The target is glutathione peroxidase from Bacillales.

Target sequence: MKHTFYDLSAQDADGDHFQMNELEGKVVLIVNTASECGFNSQLNELEKLYKKYNDIGLEILAFPSNNFMNQEPCSATEARDAYSSQHGVSYKVMEKTDVKGEHIHPLFKYLTEGKSGLITNSIKWNFTKFLVTREGKVVKRYPPQKSPLDIEEDVKKYLAG

Starting minibinder: PTREELEQELKDLIAIIIQQTKDYITAIEKGKGTKEIADMFVEYVTETINSAKLVIEALKALQ

All structures and binding changes here come from a model's predictions for each variant, not from measurement.

In the binder's first helix, D12 rests against target P143 and hydrogen-bonds to target Q145. What does D12M do?

Predicted binding is greatly reduced. M12 still touches target P143, but only its backbone bonds to target Q145, and binder L6 and E9 lose contact with target I119. A likely cost is that methionine cannot replace the hydrogen bond of aspartate's side chain. The starting design remains the parent, the best design so far, on which the next round builds.

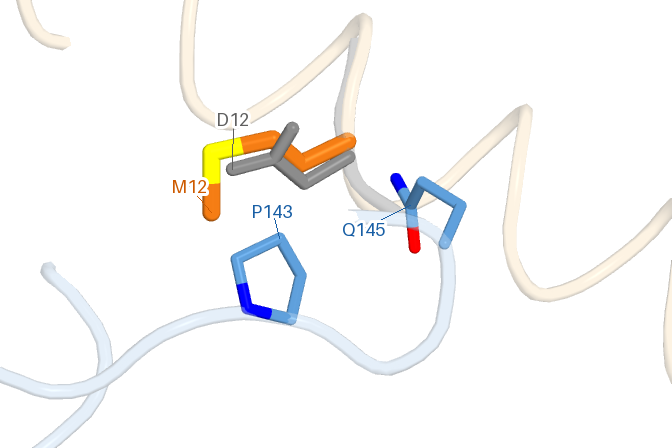
D12M beside target P143 and Q145, with the old side chain gray, the new one orange and target residues blue. Here and below, any dashes link polar atoms that lie close in one sampled model; some don't hold up in repeat predictions, and the text doesn't count them.

Binder I16, one turn along, lies against target K124 and P144. How does the smaller side chain of I16V fare?

Predicted binding is essentially unchanged, and the parent stays. Valine reaches both of the same residues, which suggests that a branched hydrocarbon can be one carbon smaller and still fill this spot.

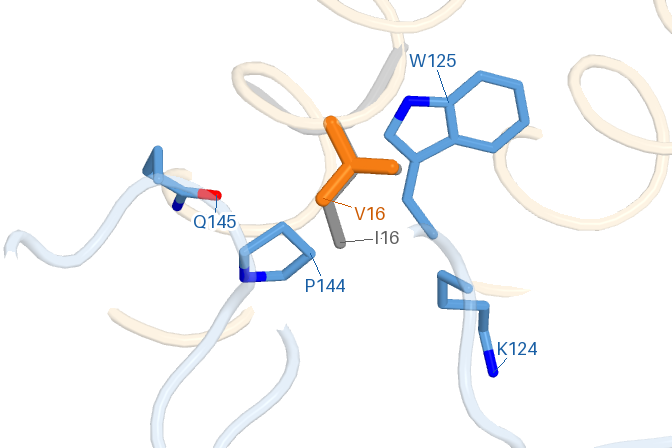
I16V with target K124, W125, P144 and Q145.

On the binder's second helix, M40 touches target M69 and N70. What follows from M40Q?

The variant comes out ahead in the prediction and becomes the parent. Q40 stays against target M69 and adds a hydrogen bond to its backbone. Glutamine has roughly methionine's reach, so the benefit plausibly comes from offering a polar tip to the target loop's backbone.

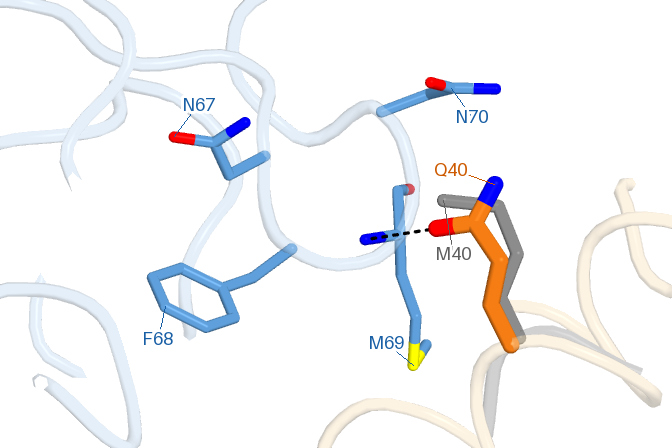
M40Q with target N67, F68, M69 and N70.

Binder L13, in the first helix, leans on target K124. How does L13Y compare with the parent?

It scores below the parent and is dropped. Y13 keeps that contact and hydrogen-bonds to target T120, while binder E47 gains a salt bridge to target K124. However, binder L6 and E9 lose target I119. The aromatic ring may be too bulky to sit here without displacing the target loop.

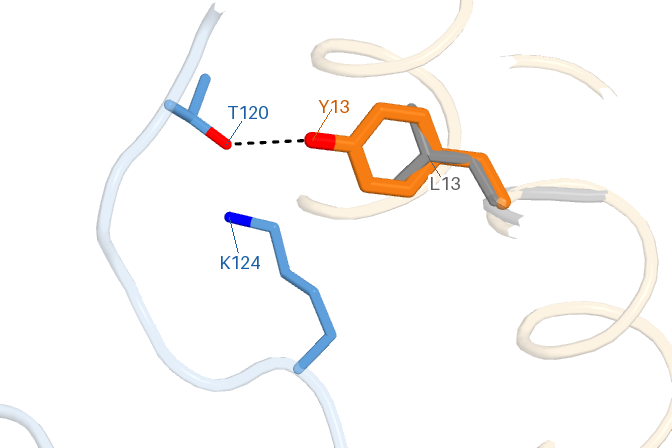
L13Y with target T120 and K124.

Binder E9, also in the first helix, lies along target L118 and I119 and hydrogen-bonds to the backbone of I119 and T120. What is the effect of E9V?

The predicted effect is strongly negative, so E9 stays. Of those contacts, V9 retains only target L118. Valine is short and its side chain cannot form hydrogen bonds, so it probably leaves this stretch of backbone without a partner.

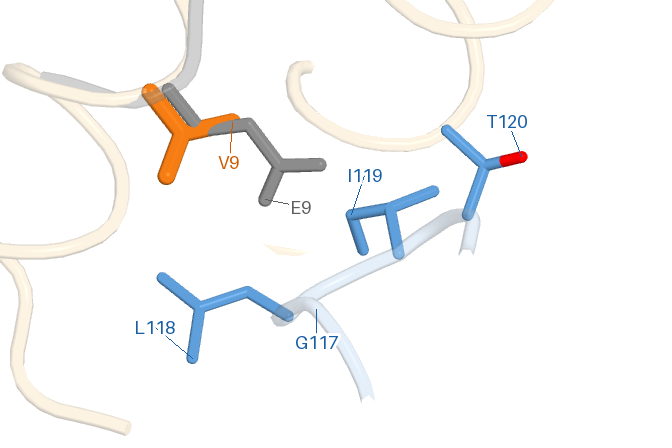
E9V with target G117, L118, I119 and T120.

In the parent, binder D12 touches target P143 and bonds to target Q145 through both backbone and side chain. What happens with D12H?

The design is much less likely to bind, by the model, and is set aside. H12 keeps the proline contact and the backbone bond but loses the side-chain bond to target Q145. Methionine also lacks that bond, which suggests that aspartate's short, charged side chain is particularly well placed.

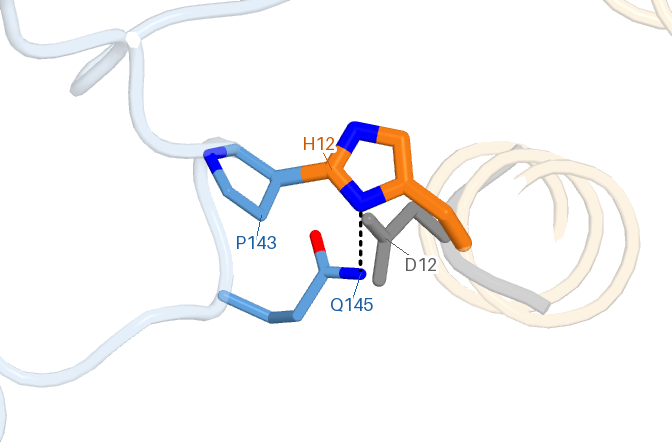
D12H with target P143 and Q145.

Binder E9 holds the target backbone at I119 and T120. Where does E9R, with a long side chain of opposite charge, leave the design?

It comes out far behind in the prediction, and the parent stands. R9 hydrogen-bonds to target T120, but gives up target L118 and I119 and brings its positive charge near target R141. Repulsion may add to the problem it shares with valine: neither reproduces glutamate's hold on the loop.

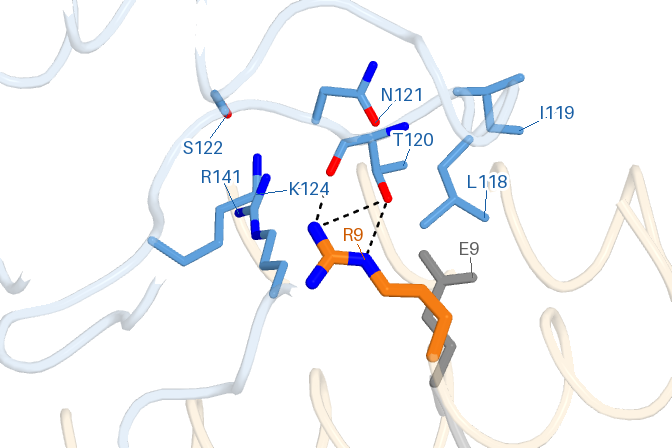
E9R with target L118, I119, T120, K124 and R141 among the residues shown.

In the binder's first helix, Y24 rests on target M69, which binder A27 only grazes. What do Y24W and A27N do together?

Predicted binding is reduced, and neither is kept. W24 and N27 meet target M69 much as their predecessors do. Elsewhere, binder D23 loses a contact with target Q71, and binder E47 its bond to target S122. The local contacts do not explain the decline, and neither mutation can be singled out.

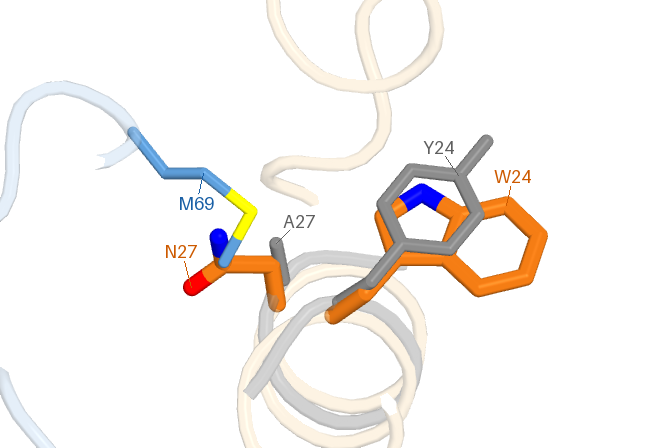
Y24W and A27N with target M69.

Binder A15, in the first helix, touches target Q145, while binder S51, in the second, touches and hydrogen-bonds to target T120. How does pairing A15R with S51Q turn out?

The pair scores far below the parent and is discarded. R15 still meets target Q145. Q51 touches target T120 and K124, with its hydrogen bond now going to the lysine, and binder L6 and E9 lose target I119. Both mutations enlarge small residues, so crowding at either site is possible.

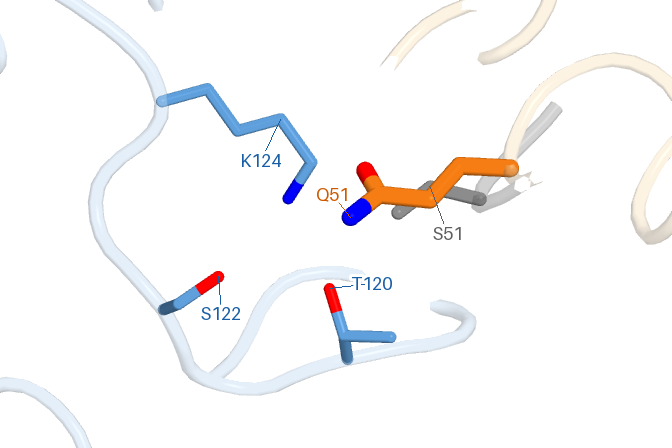
S51Q with target T120, S122 and K124.

Binder Q19, in the first helix, sits against the ring of target F39. What does trimming it with Q19A do?

Predicted binding is improved, and Q19A joins M40Q in the parent. A19 still touches target F39, although some bonds disappear elsewhere, including that from binder D23 to target W125. A methyl group may suit the nonpolar ring better than a flexible amide does, but the contacts alone do not account for the gain.

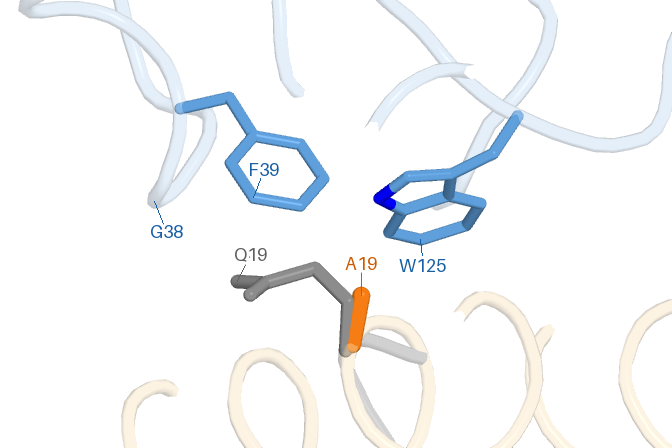
Q19A with target G38, F39 and W125.

Binder I16 contacts target K124 and P144. How does the prediction respond to I16Q?

The variant is far less likely to bind, by the model, so I16 remains. Q16 touches the same two residues, pointing to chemistry as the difference. Since valine is tolerated, the site probably favors a hydrophobic side chain, and glutamine may bury its amide without a bonding partner.

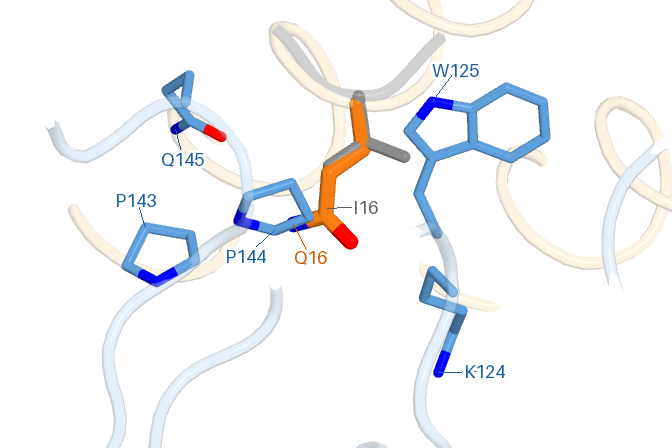
I16Q with target K124, W125, P143, P144 and Q145.

On the binder's second helix, E36 hydrogen-bonds to target N70 and V55 touches target I119. What comes of E36N with V55I?

The predicted effect is negative, and the parent is retained. N36 only brushes target N70. I55 keeps its contact with target I119, while binder L6 and E9 lose theirs. Shorter reach at position 36 or extra bulk at 55 could be responsible, and this round cannot separate them.

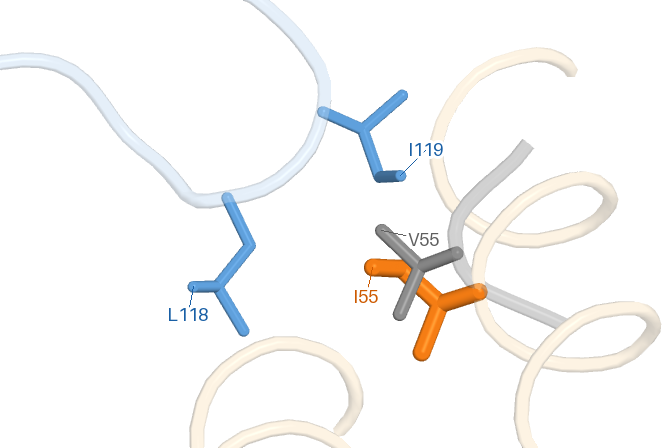
V55I with target L118 and I119.

P1, at the binder's amino terminus, makes only glancing contact with target G117 and I119. What difference does P1Q make?

It scores about level with the parent and is not adopted. Q1 hydrogen-bonds to the backbone of target G117 and lies against target I119. A chain end tends to be mobile, so pinning it down may cost about as much as these contacts return.

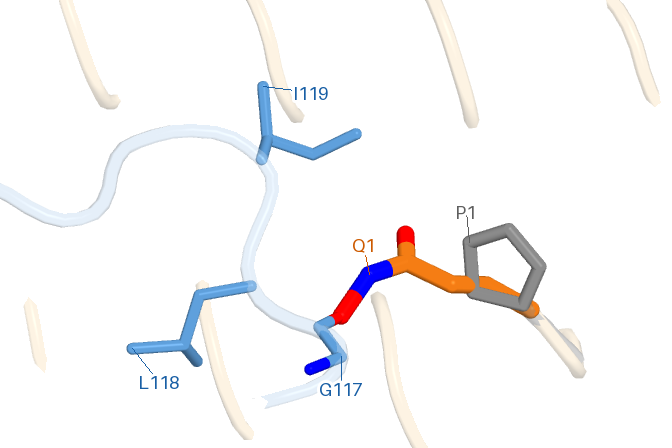
P1Q with target G117, L118 and I119.

Binder Q20, in the first helix, bonds to the backbone of target K124 and touches target W125. Binder E47, in the second, forms a salt bridge with target K100 and a hydrogen bond with target S122. What happens under Q20D and E47K?

Predicted binding is sharply reduced, and both are dropped. D20 still touches target W125 but loses the backbone bond, and K47 finds no stable partner on the target. Aspartate may be too short and lacks glutamine's hydrogen-bond donor, while lysine may be repelled by the target's lysines. Either or both could explain the result.

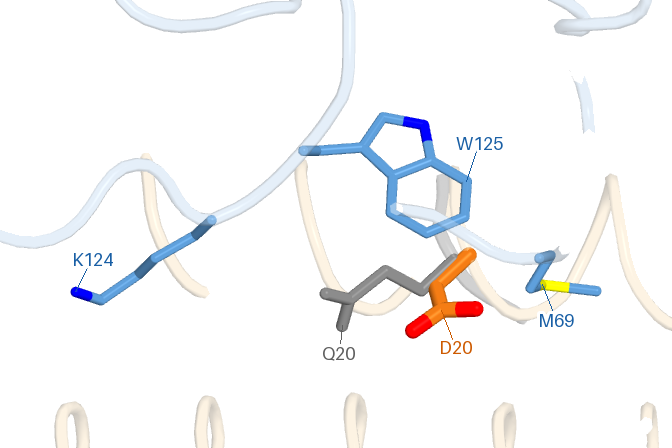
Q20D with target M69, K124 and W125.

Binder D23, in the first helix, bonds to target Q71 and the backbone of target G38, and touches target W125. Binder E47 engages target K100 and S122. How do D23I and E47D fare together?

They come out far behind in the prediction, leaving the parent in place. I23 lies against target M69 and W125 with neither hydrogen bond, and D47 moves its salt bridge to target K124. Losing the polar bonds at position 23 is a plausible cause, though that mutation is not tested alone.

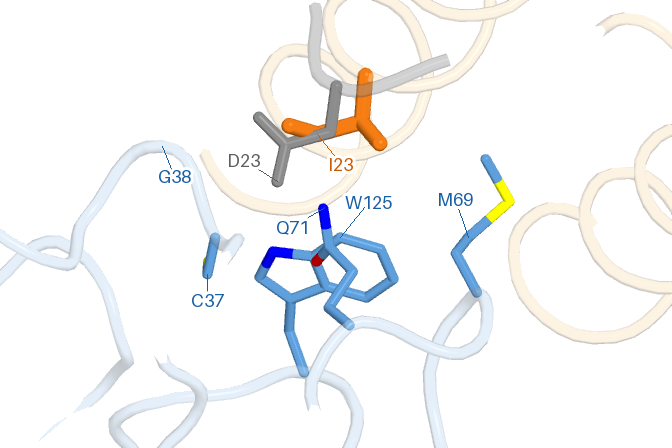
D23I with target C37, G38, M69, Q71 and W125.

Binder V55 sits against target I119. What is the result of V55A?

Predicted binding is about the same, and the parent keeps valine. A55 still reaches target I119, and binder L54 joins it, perhaps compensating for the smaller side chain. Binder L6 and E9 lose target I119 here too, so that shift alone is a weak explanation for the declines in earlier rounds.

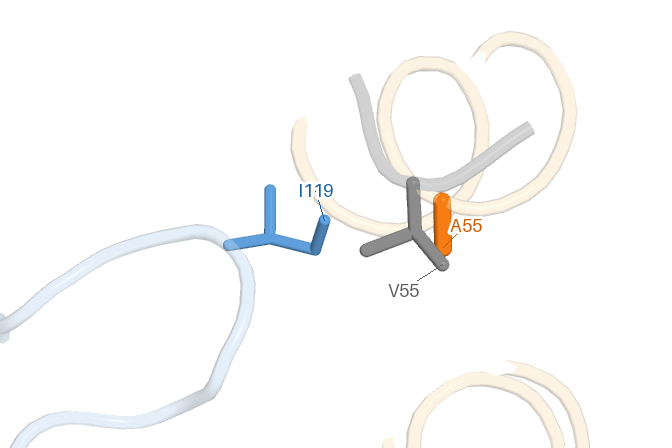
V55A with target I119.

Binder L13 contacts target K124. What does L13F, an aromatic ring without tyrosine's hydroxyl, bring?

The design is less likely to bind, by the model, and L13 stays. F13 still touches target K124, and binder E47 gains a salt bridge to that lysine, but binder E9 loses its bonds to the target backbone at both I119 and T120. With both aromatic replacements falling behind, the ring's bulk seems a likelier cause than the hydroxyl.

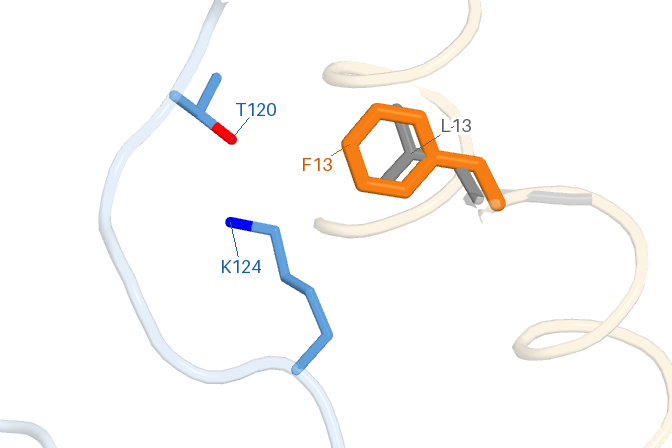
L13F with target T120 and K124.

In the binder's second helix, Y44 bonds to the backbone of target N67 and touches target N67, F68 and K100. Nearby, binder E47 pairs with target K100 and bonds to target S122. What is the outcome of Y44V with E47D?

The pair scores above the parent, and both mutations are kept. V44 touches target M69, and D47 lies against target K124 and forms a salt bridge with it. Binder E43 takes over the salt bridge to target K100, binder S51 bonds to target K124, and binder I16 reaches target W125. Some contacts go, including those of binder L13 with target K124 and binder Q40 with the backbone of target M69.

The smaller side chains may let the helices settle differently, with an acidic partner for each of the two target lysines. E47D also appears alongside D23I in a variant that falls far behind, and neither mutation here can take the credit alone.

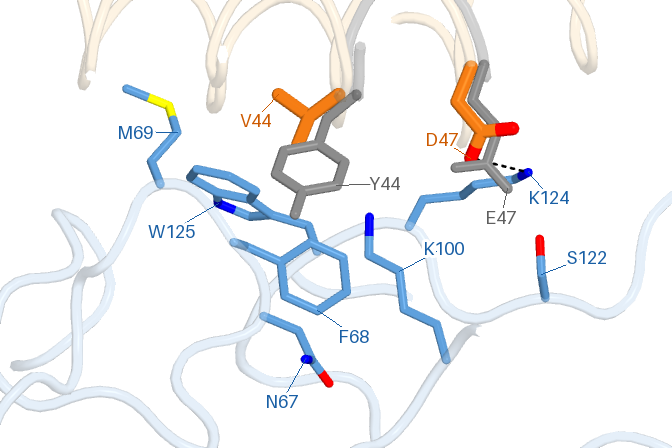
Y44V and E47D with target N67, F68, M69, K100, S122, K124 and W125.

The best design overall carries Q19A, M40Q, Y44V and E47D. By the model, it is far more likely to bind than the starting design, and its interface is predicted with confidence.

Final sequence: PTREELEQELKDLIAIIIAQTKDYITAIEKGKGTKEIADQFVEVVTDTINSAKLVIEALKALQ

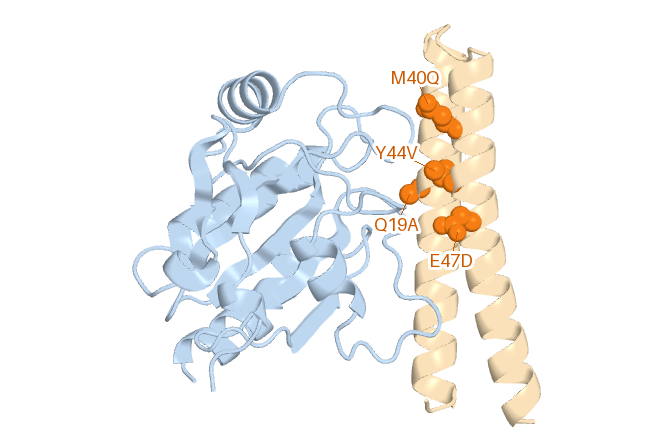
The whole final complex, with the target pale blue, the binder pale orange and the side chains that differ from the start as orange spheres.

Against this target, the predictions favor a first helix with well-placed polar side chains: E9 for the target backbone at I119 and T120, and D12 for target Q145. Binder Q20 and D23, which bond to the target backbone at K124 and G38, also appear worth keeping, though that evidence comes from paired mutations. Among these polar residues, the binder does best with compact nonpolar ones: leucine at 13, isoleucine or valine at 16, and alanine at 19 against target F39.

On the second helix, the predictions favor glutamine at 40 beside target M69 and N70, and valine at 44 combined with aspartate at 47, an arrangement in which binder E43 and D47 pair with target K100 and K124. Binder position 55 accepts valine or alanine, and added contacts at position 1 bring no predicted gain.

The predictions argue against valine or arginine at binder position 9, methionine or histidine at 12, aromatic rings at 13 and a polar amide at 16. Less certainly, they also disfavor a positive charge at 47 and enlarging both 15 and 51.